Side-chain swaps in a minibinder against a UPF0033 domain

The target is a UPF0033 domain-containing protein from Aliivibrio.

Target sequence: METRTLDLSHYRCPMSLLLAKRTTQSLVQNEKLDIKVVDKTSLTDIIKYFEHNAFDIHVEHGESCSLLTVNKK

Starting binder: SNNIEMRRIKAGGRIFVVIFEEGKPEPTIFTVPEHGDEEESAARVLNFVVRVLERAGFPLDDEDKRIVVASFKRAFNAQ

The predicted pose of the binder on its target:
Amino acid sequence: METRTLDLSHYRCPMSLLLAKRTTQSLVQNEKLDIKVVDKTSLTDIIKYFEHNAFDIHVEHGESCSLLTVNKK
Amino acid sequence: SNNIEMRRIKAGGRIFVVIFEEGKPEPTIFTVPEHGDEEESAARVLNFVVRVLERAGFPLDDEDKRIVVASFKRAFNAQ
């Protein structure tokens, strides 16, 4: 029961989405992935990607960044 | 790290796609035709990005390539 962290605060599209995709492909059934995102376009793209691919997602918006939590269904 | 960053710049009535590679002092710049072949421009940018990332140990599958092309088209349309 491990939580992995991916910090994308210094990335923009397309690299932000490529990294998010690559990291989630390595997730196993009991792993969570926390993704820190600053760029709003990146956040939108990443949310759409995971919604389309049947992951459970949760988004928390902060003042300077957003935290996206991703689980495999 | 294998980071790239793609930006669109409007200057003097032209559109430039500017690609920054981590560790490289100067960006690579592509001129995008206003009325031109957007698909040809996307293909040139994609080929460059594929080479850079594969050399950095980040090979792209077909879905990744579509993501890169979509990012180029969004940058070109500016909305």

All structures and binding effects described here come from computation, not measurement.

The first step, D64R+I67L, altered the binder's second helix. Asp64 had formed salt bridges with target Lys21 and Arg22 and touched Leu18, while Ile67 had rested on target Leu17 and Leu18. The change sharply decreased predicted affinity, so the starting design remained the reference, the best design so far. The variant could not be placed reliably on the target. Arginine facing two positive residues probably caused repulsion, although the two swaps were not separated.

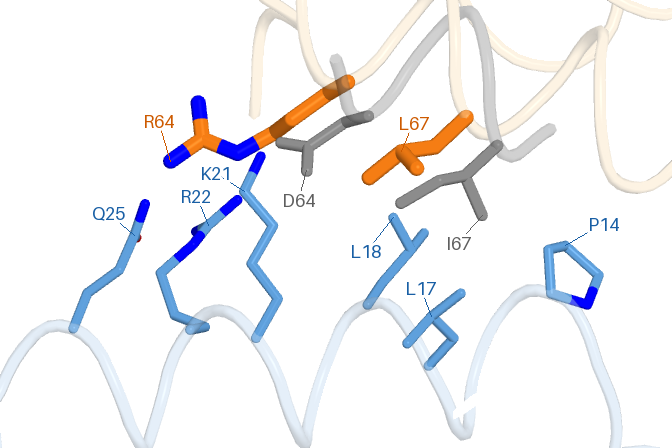
D64R+I67L laid onto the reference pose near target Leu17, Leu18, Lys21 and Arg22, with old side chains gray, new ones orange and target residues blue. Here and below, any dashes link polar atoms that lie close in one sampled model; some don't hold up in repeat predictions, and the text doesn't count them.

Next came V68M in the same helix, where valine had touched target Pro14. Checked in silico, it looked like a wash and was not kept. Methionine reached both Pro14 and Leu18, but binder Phe58 lost target Leu19 and binder Glu63 lost target Tyr49. Gains and losses may have cancelled.

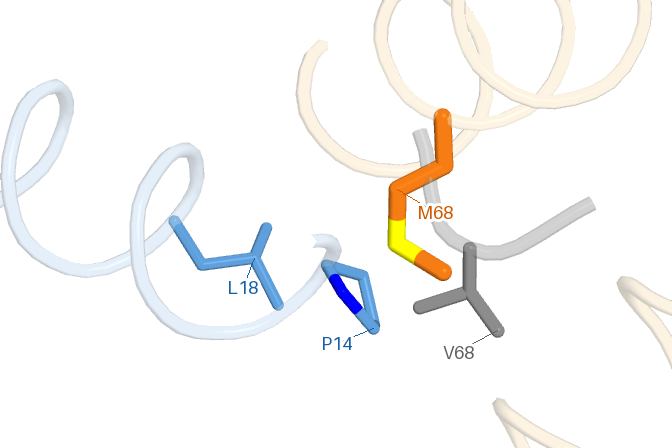
V68M beside target Pro14 and Leu18.

M6L+A11L changed the binder's first strand, where Met6 had only grazed target Pro14 and Ala11 had no lasting contact. The variant gave predicted affinity parity, and the reference stood. Leu6 settled against Pro14, while Leu11 stayed clear of the target. Either both swaps mattered little or they offset each other.

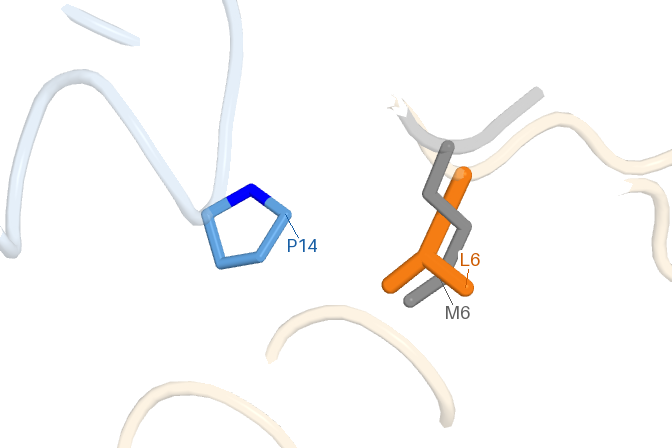
M6L beside target Pro14.

E63I replaced a second-helix glutamate that had lain against target Lys21 and Tyr49, with a salt bridge to the first and a hydrogen bond to the second. The change left predicted affinity essentially unaltered and was set aside. Isoleucine kept only the packing on Lys21, and new hydrogen bonds appeared near the binder's N-terminus. Glutamate's polar bonds may have earned little over those it could make with water.

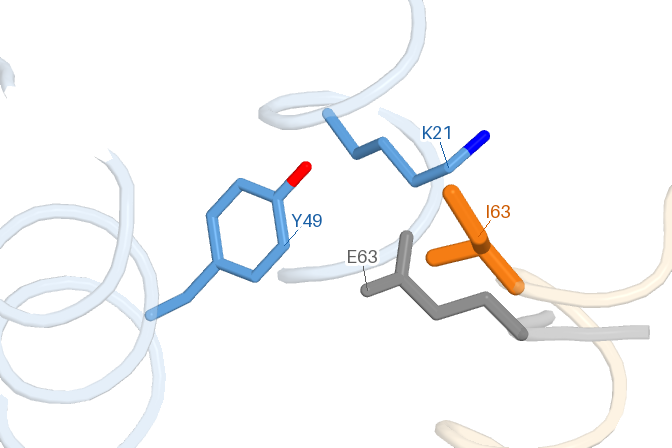
E63I beside target Lys21 and Tyr49.

I67V shortened the binder side chain that lay on target Leu17 and Leu18. In silico, this looked like a downgrade, and it was dropped. Valine still touched both leucines, but binder Glu63 lost its salt bridge and binder Val68 left target Pro14. With one carbon fewer, valine probably filled the hydrophobic patch less well.

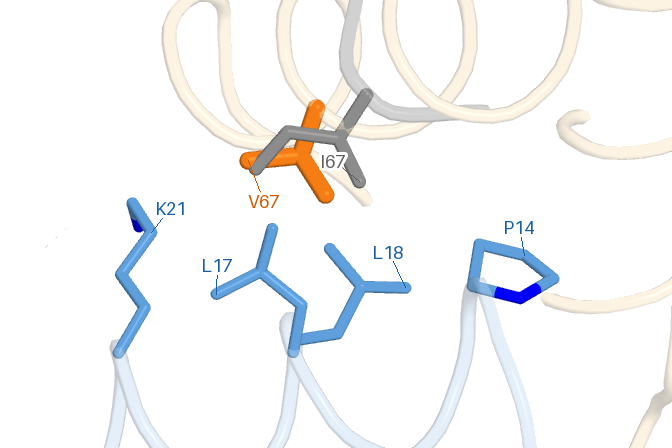
I67V among target Pro14, Leu17, Leu18 and Lys21.

V68F put an aromatic ring in place of the binder valine touching target Pro14. The result was a large predicted affinity loss, and the swap was discarded. No dependable binding arrangement emerged. Since flexible methionine had been tolerated, the rigid, bulky ring probably did not fit.

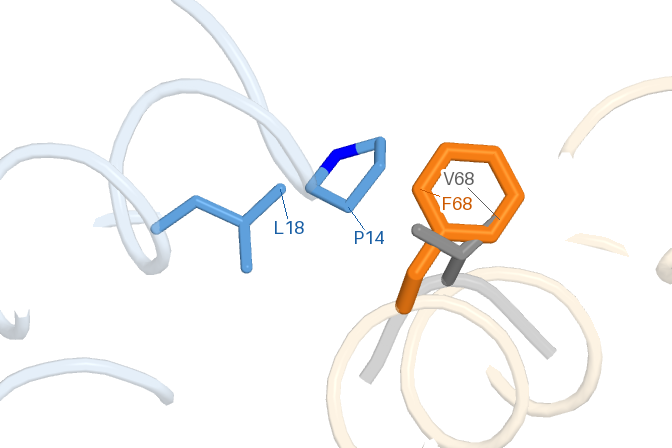
V68F beside target Pro14 and Leu18.

M6A+L53R combined a swap at Met6, which brushed target Pro14, with one at Leu53 in the binder's first helix, which rested on target Met15. The pair greatly decreased predicted affinity and was not kept. The model could not settle on a complex. Less hydrophobic surface at position 6, a charge against Met15, or both could have been responsible.

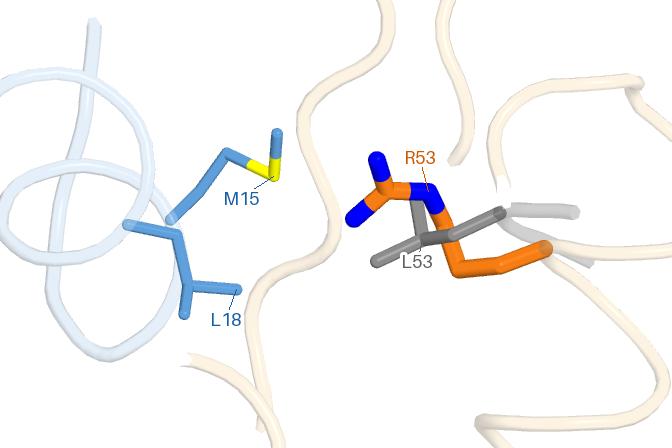
L53R laid onto the reference pose near target Met15 and Leu18.

S1N changed the binder's first residue, which had no persistent target contact. Computationally it looked like a wash, leaving the reference in place. Asparagine did not engage the target either, and a loose chain end probably accepts either small polar residue.

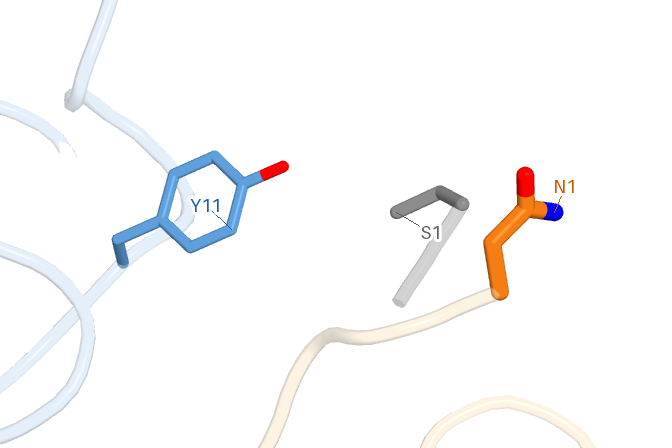
S1N with target Tyr11.

V68K replaced the binder valine beside target Pro14 with a lysine. This brought a large predicted affinity loss and was rejected. The binder's placement became uncertain. Lysine is long and flexible like methionine, so the likely problem was its charge, near a hydrophobic patch and target Lys21.

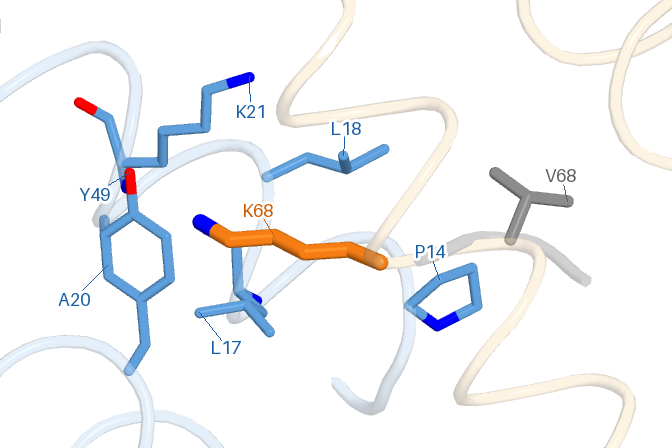
V68K laid onto the reference pose near target Pro14, Leu17, Leu18 and Lys21.

L53H+D64R altered the binder leucine on target Met15 and the aspartate paired with target Lys21 and Arg22. The change steeply lowered predicted affinity, and the reference stayed. Again there was no trustworthy model of the complex. Both variants carrying D64R had fared badly, consistent with charge repulsion, but polar histidine against Met15 may also have contributed.

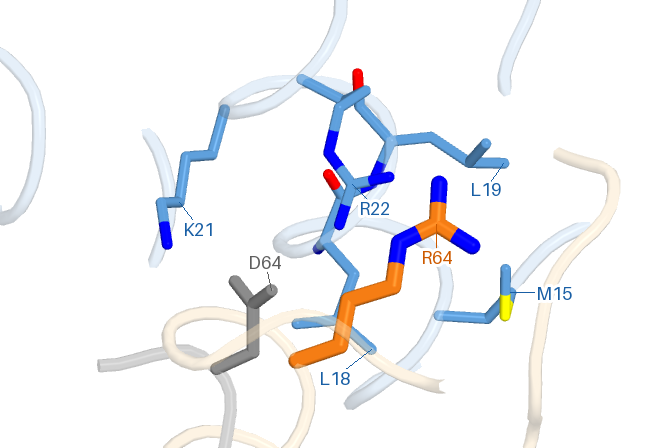
D64R laid onto the reference pose near target Leu18, Lys21 and Arg22.

M6L+E54K joined a swap at the binder methionine skimming target Pro14 with a charge reversal at Glu54, a first-helix residue with no stable target contact. In silico, the pair looked like an upgrade, and it became the new reference. Leu6 packed against Pro14 and Lys54 stayed off the target, while binder Asn3 and Val68 lost packing on target Tyr11 and Pro14, respectively. Leucine's branched tip may have suited the proline ring, but this step alone could not apportion the credit.

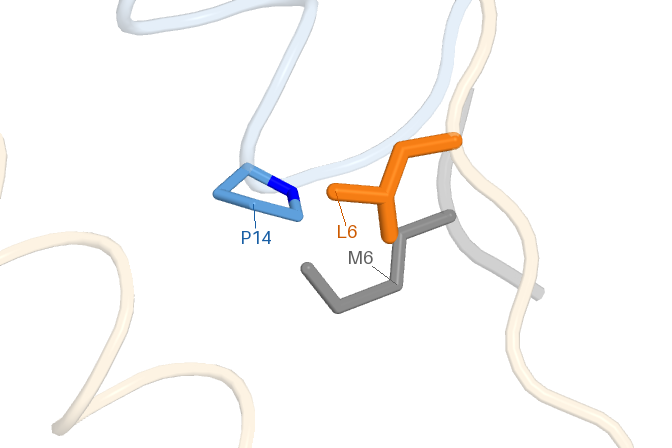
M6L beside target Pro14, with the old binder laid onto the new pose.

A11L was then tried alone, at the binder alanine that made no regular contact with the target. It gave a predicted affinity loss and was not retained. Leucine made none either, and the small shifts at binder Asn3 and Val68 did not explain the result. A cost from A11L might have masked a benefit from M6L when they were paired earlier.

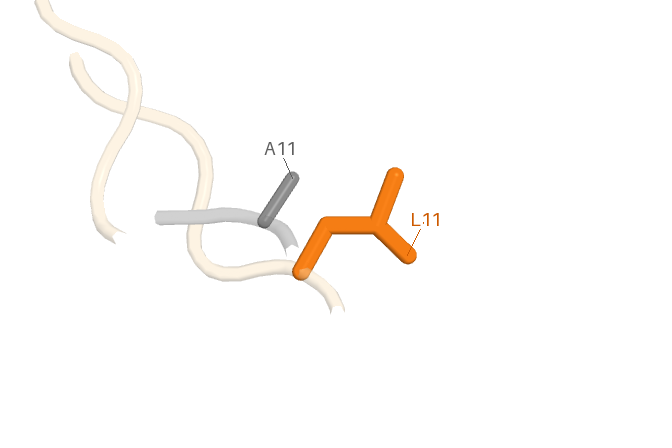
A11L, with the old binder laid onto the new pose and no target residue close enough to draw.

E63G removed the binder side chain that bonded to target Lys21 and Tyr49. The change did not appreciably alter predicted affinity and was not carried forward. Glycine had no sustained contact with the target. Together with E63I, this suggested that a well-connected residue can be dispensable.

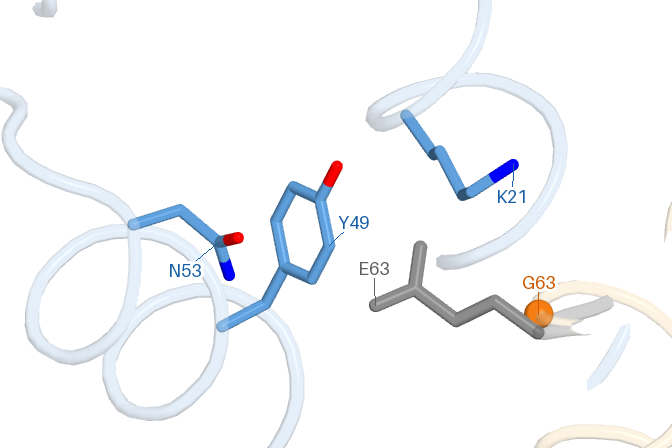
E63G near target Lys21, Tyr49 and Asn53.

L6M restored methionine in place of the binder leucine on target Pro14, leaving Lys54 in place. Checked in silico, it looked like a downgrade, so Leu6 stayed. Methionine also packed on Pro14 here, and binder Glu5 gained a salt bridge to target Arg12. This reversal isolated a benefit from leucine, perhaps because its less flexible side chain fitted the proline at a lower entropic cost.

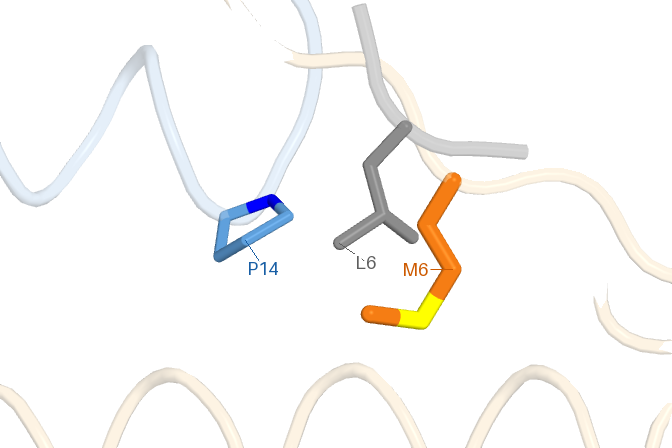
L6M beside target Pro14, with the old binder laid onto the new pose.

F58Y+R74Y changed a binder loop phenylalanine that lay across target Met15, Leu18, Leu19 and Arg22, and a second-helix arginine that formed a salt bridge with target Asp45. The variant showed a large predicted affinity loss and was dropped. Tyr58 kept those contacts and added a hydrogen bond to the Leu18 backbone, whereas Tyr74 no longer engaged the target. The lost salt bridge was a plausible cause, but a hydroxyl in a hydrophobic site could also have been costly.

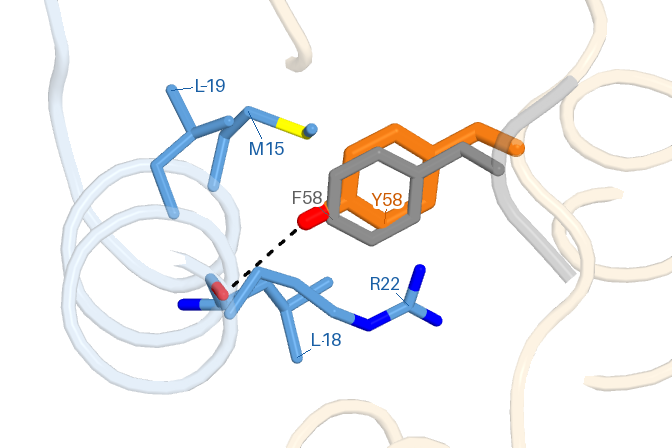
F58Y among target Met15, Leu18, Leu19 and Arg22.

F76Y added a hydroxyl to a second-helix binder residue that had no consistent target contact. The change increased predicted affinity, and this variant became the reference. Tyr76 also stayed off the target, but binder Arg7 gained a hydrogen bond to the backbone of target His10. The effect was presumably indirect, perhaps a small adjustment of the binder's fold.

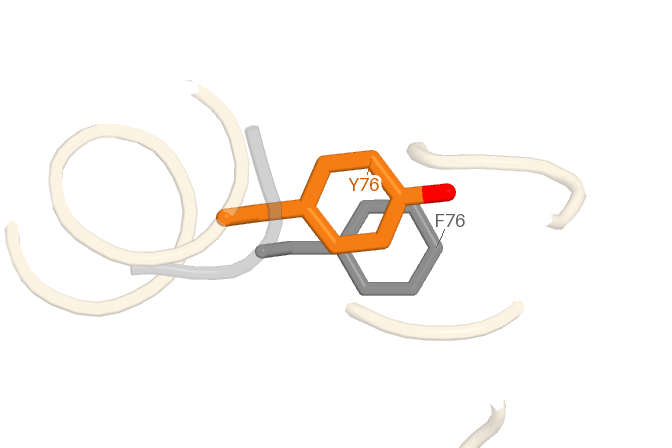
F76Y, with no target residue close enough to draw.

I67Q placed an amide where the binder's isoleucine covered target Leu17 and Leu18. In the models it looked like a major downgrade, and it was discarded. Glutamine touched only Leu17, binder Arg7 lost its hold on target His10 and Arg12, and binder Phe58 left target Leu19. Given the milder loss with valine, this site seemed to need both sufficient bulk and nonpolar character.

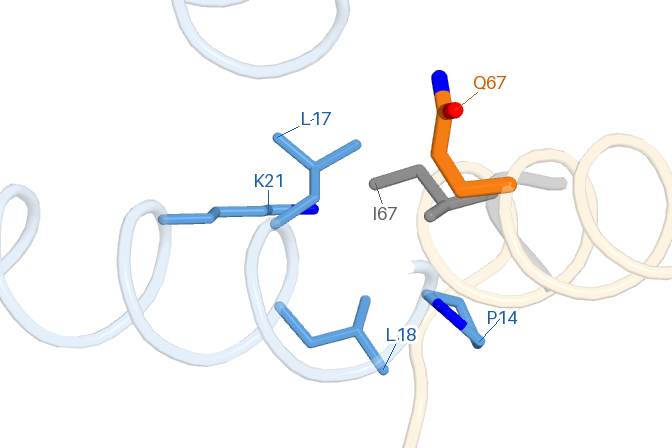
I67Q among target Pro14, Leu17, Leu18 and Lys21.

R74K exchanged the binder arginine paired with target Asp45 for another positive residue. It gave a predicted affinity loss, and arginine was kept. Lysine preserved the salt bridge, but binder Arg7 lost its contacts with target His10 and Arg12. Arginine's longer reach and broad guanidinium group may have positioned the binder better than charge alone could.

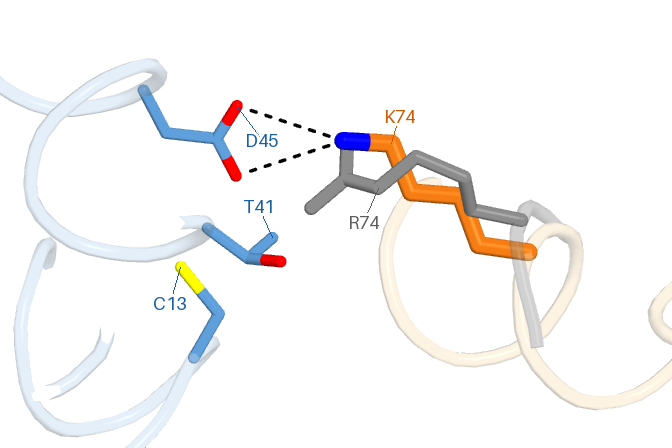
R74K near target Cys13, Thr41 and Asp45.

The best design overall carried M6L+E54K+F76Y. It had a confidently modelled interface and was predicted to bind far better than the start.

Final binder: SNNIELRRIKAGGRIFVVIFEEGKPEPTIFTVPEHGDEEESAARVLNFVVRVLKRAGFPLDDEDKRIVVASFKRAYNAQ

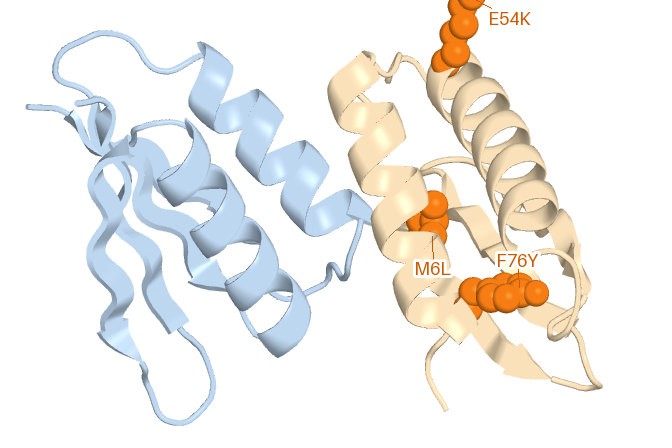
The final complex, with the target pale blue, the binder pale orange and side chains that differ from the start as orange spheres.

The predictions favored a binder that covered the target's hydrophobic patch with well-fitted nonpolar side chains: Leu6 on Pro14, Ile67 on Leu17 and Leu18, and Phe58 across Met15, Leu18 and Leu19. Around that patch they favored complementary charges, with binder Asp64 facing target Lys21 and Arg22, and binder Arg74, in preference to lysine, facing target Asp45. The evidence for Phe58, Asp64 and a nonpolar residue at binder position 53 came only from paired swaps. Away from the target, tyrosine was preferred at binder position 76 and alanine over leucine at 11, while positions 1 and 63 tolerated the swaps tried. The changes to avoid were a smaller or polar residue at 67, an aromatic ring or positive charge at 68, and probably a positive charge at 64.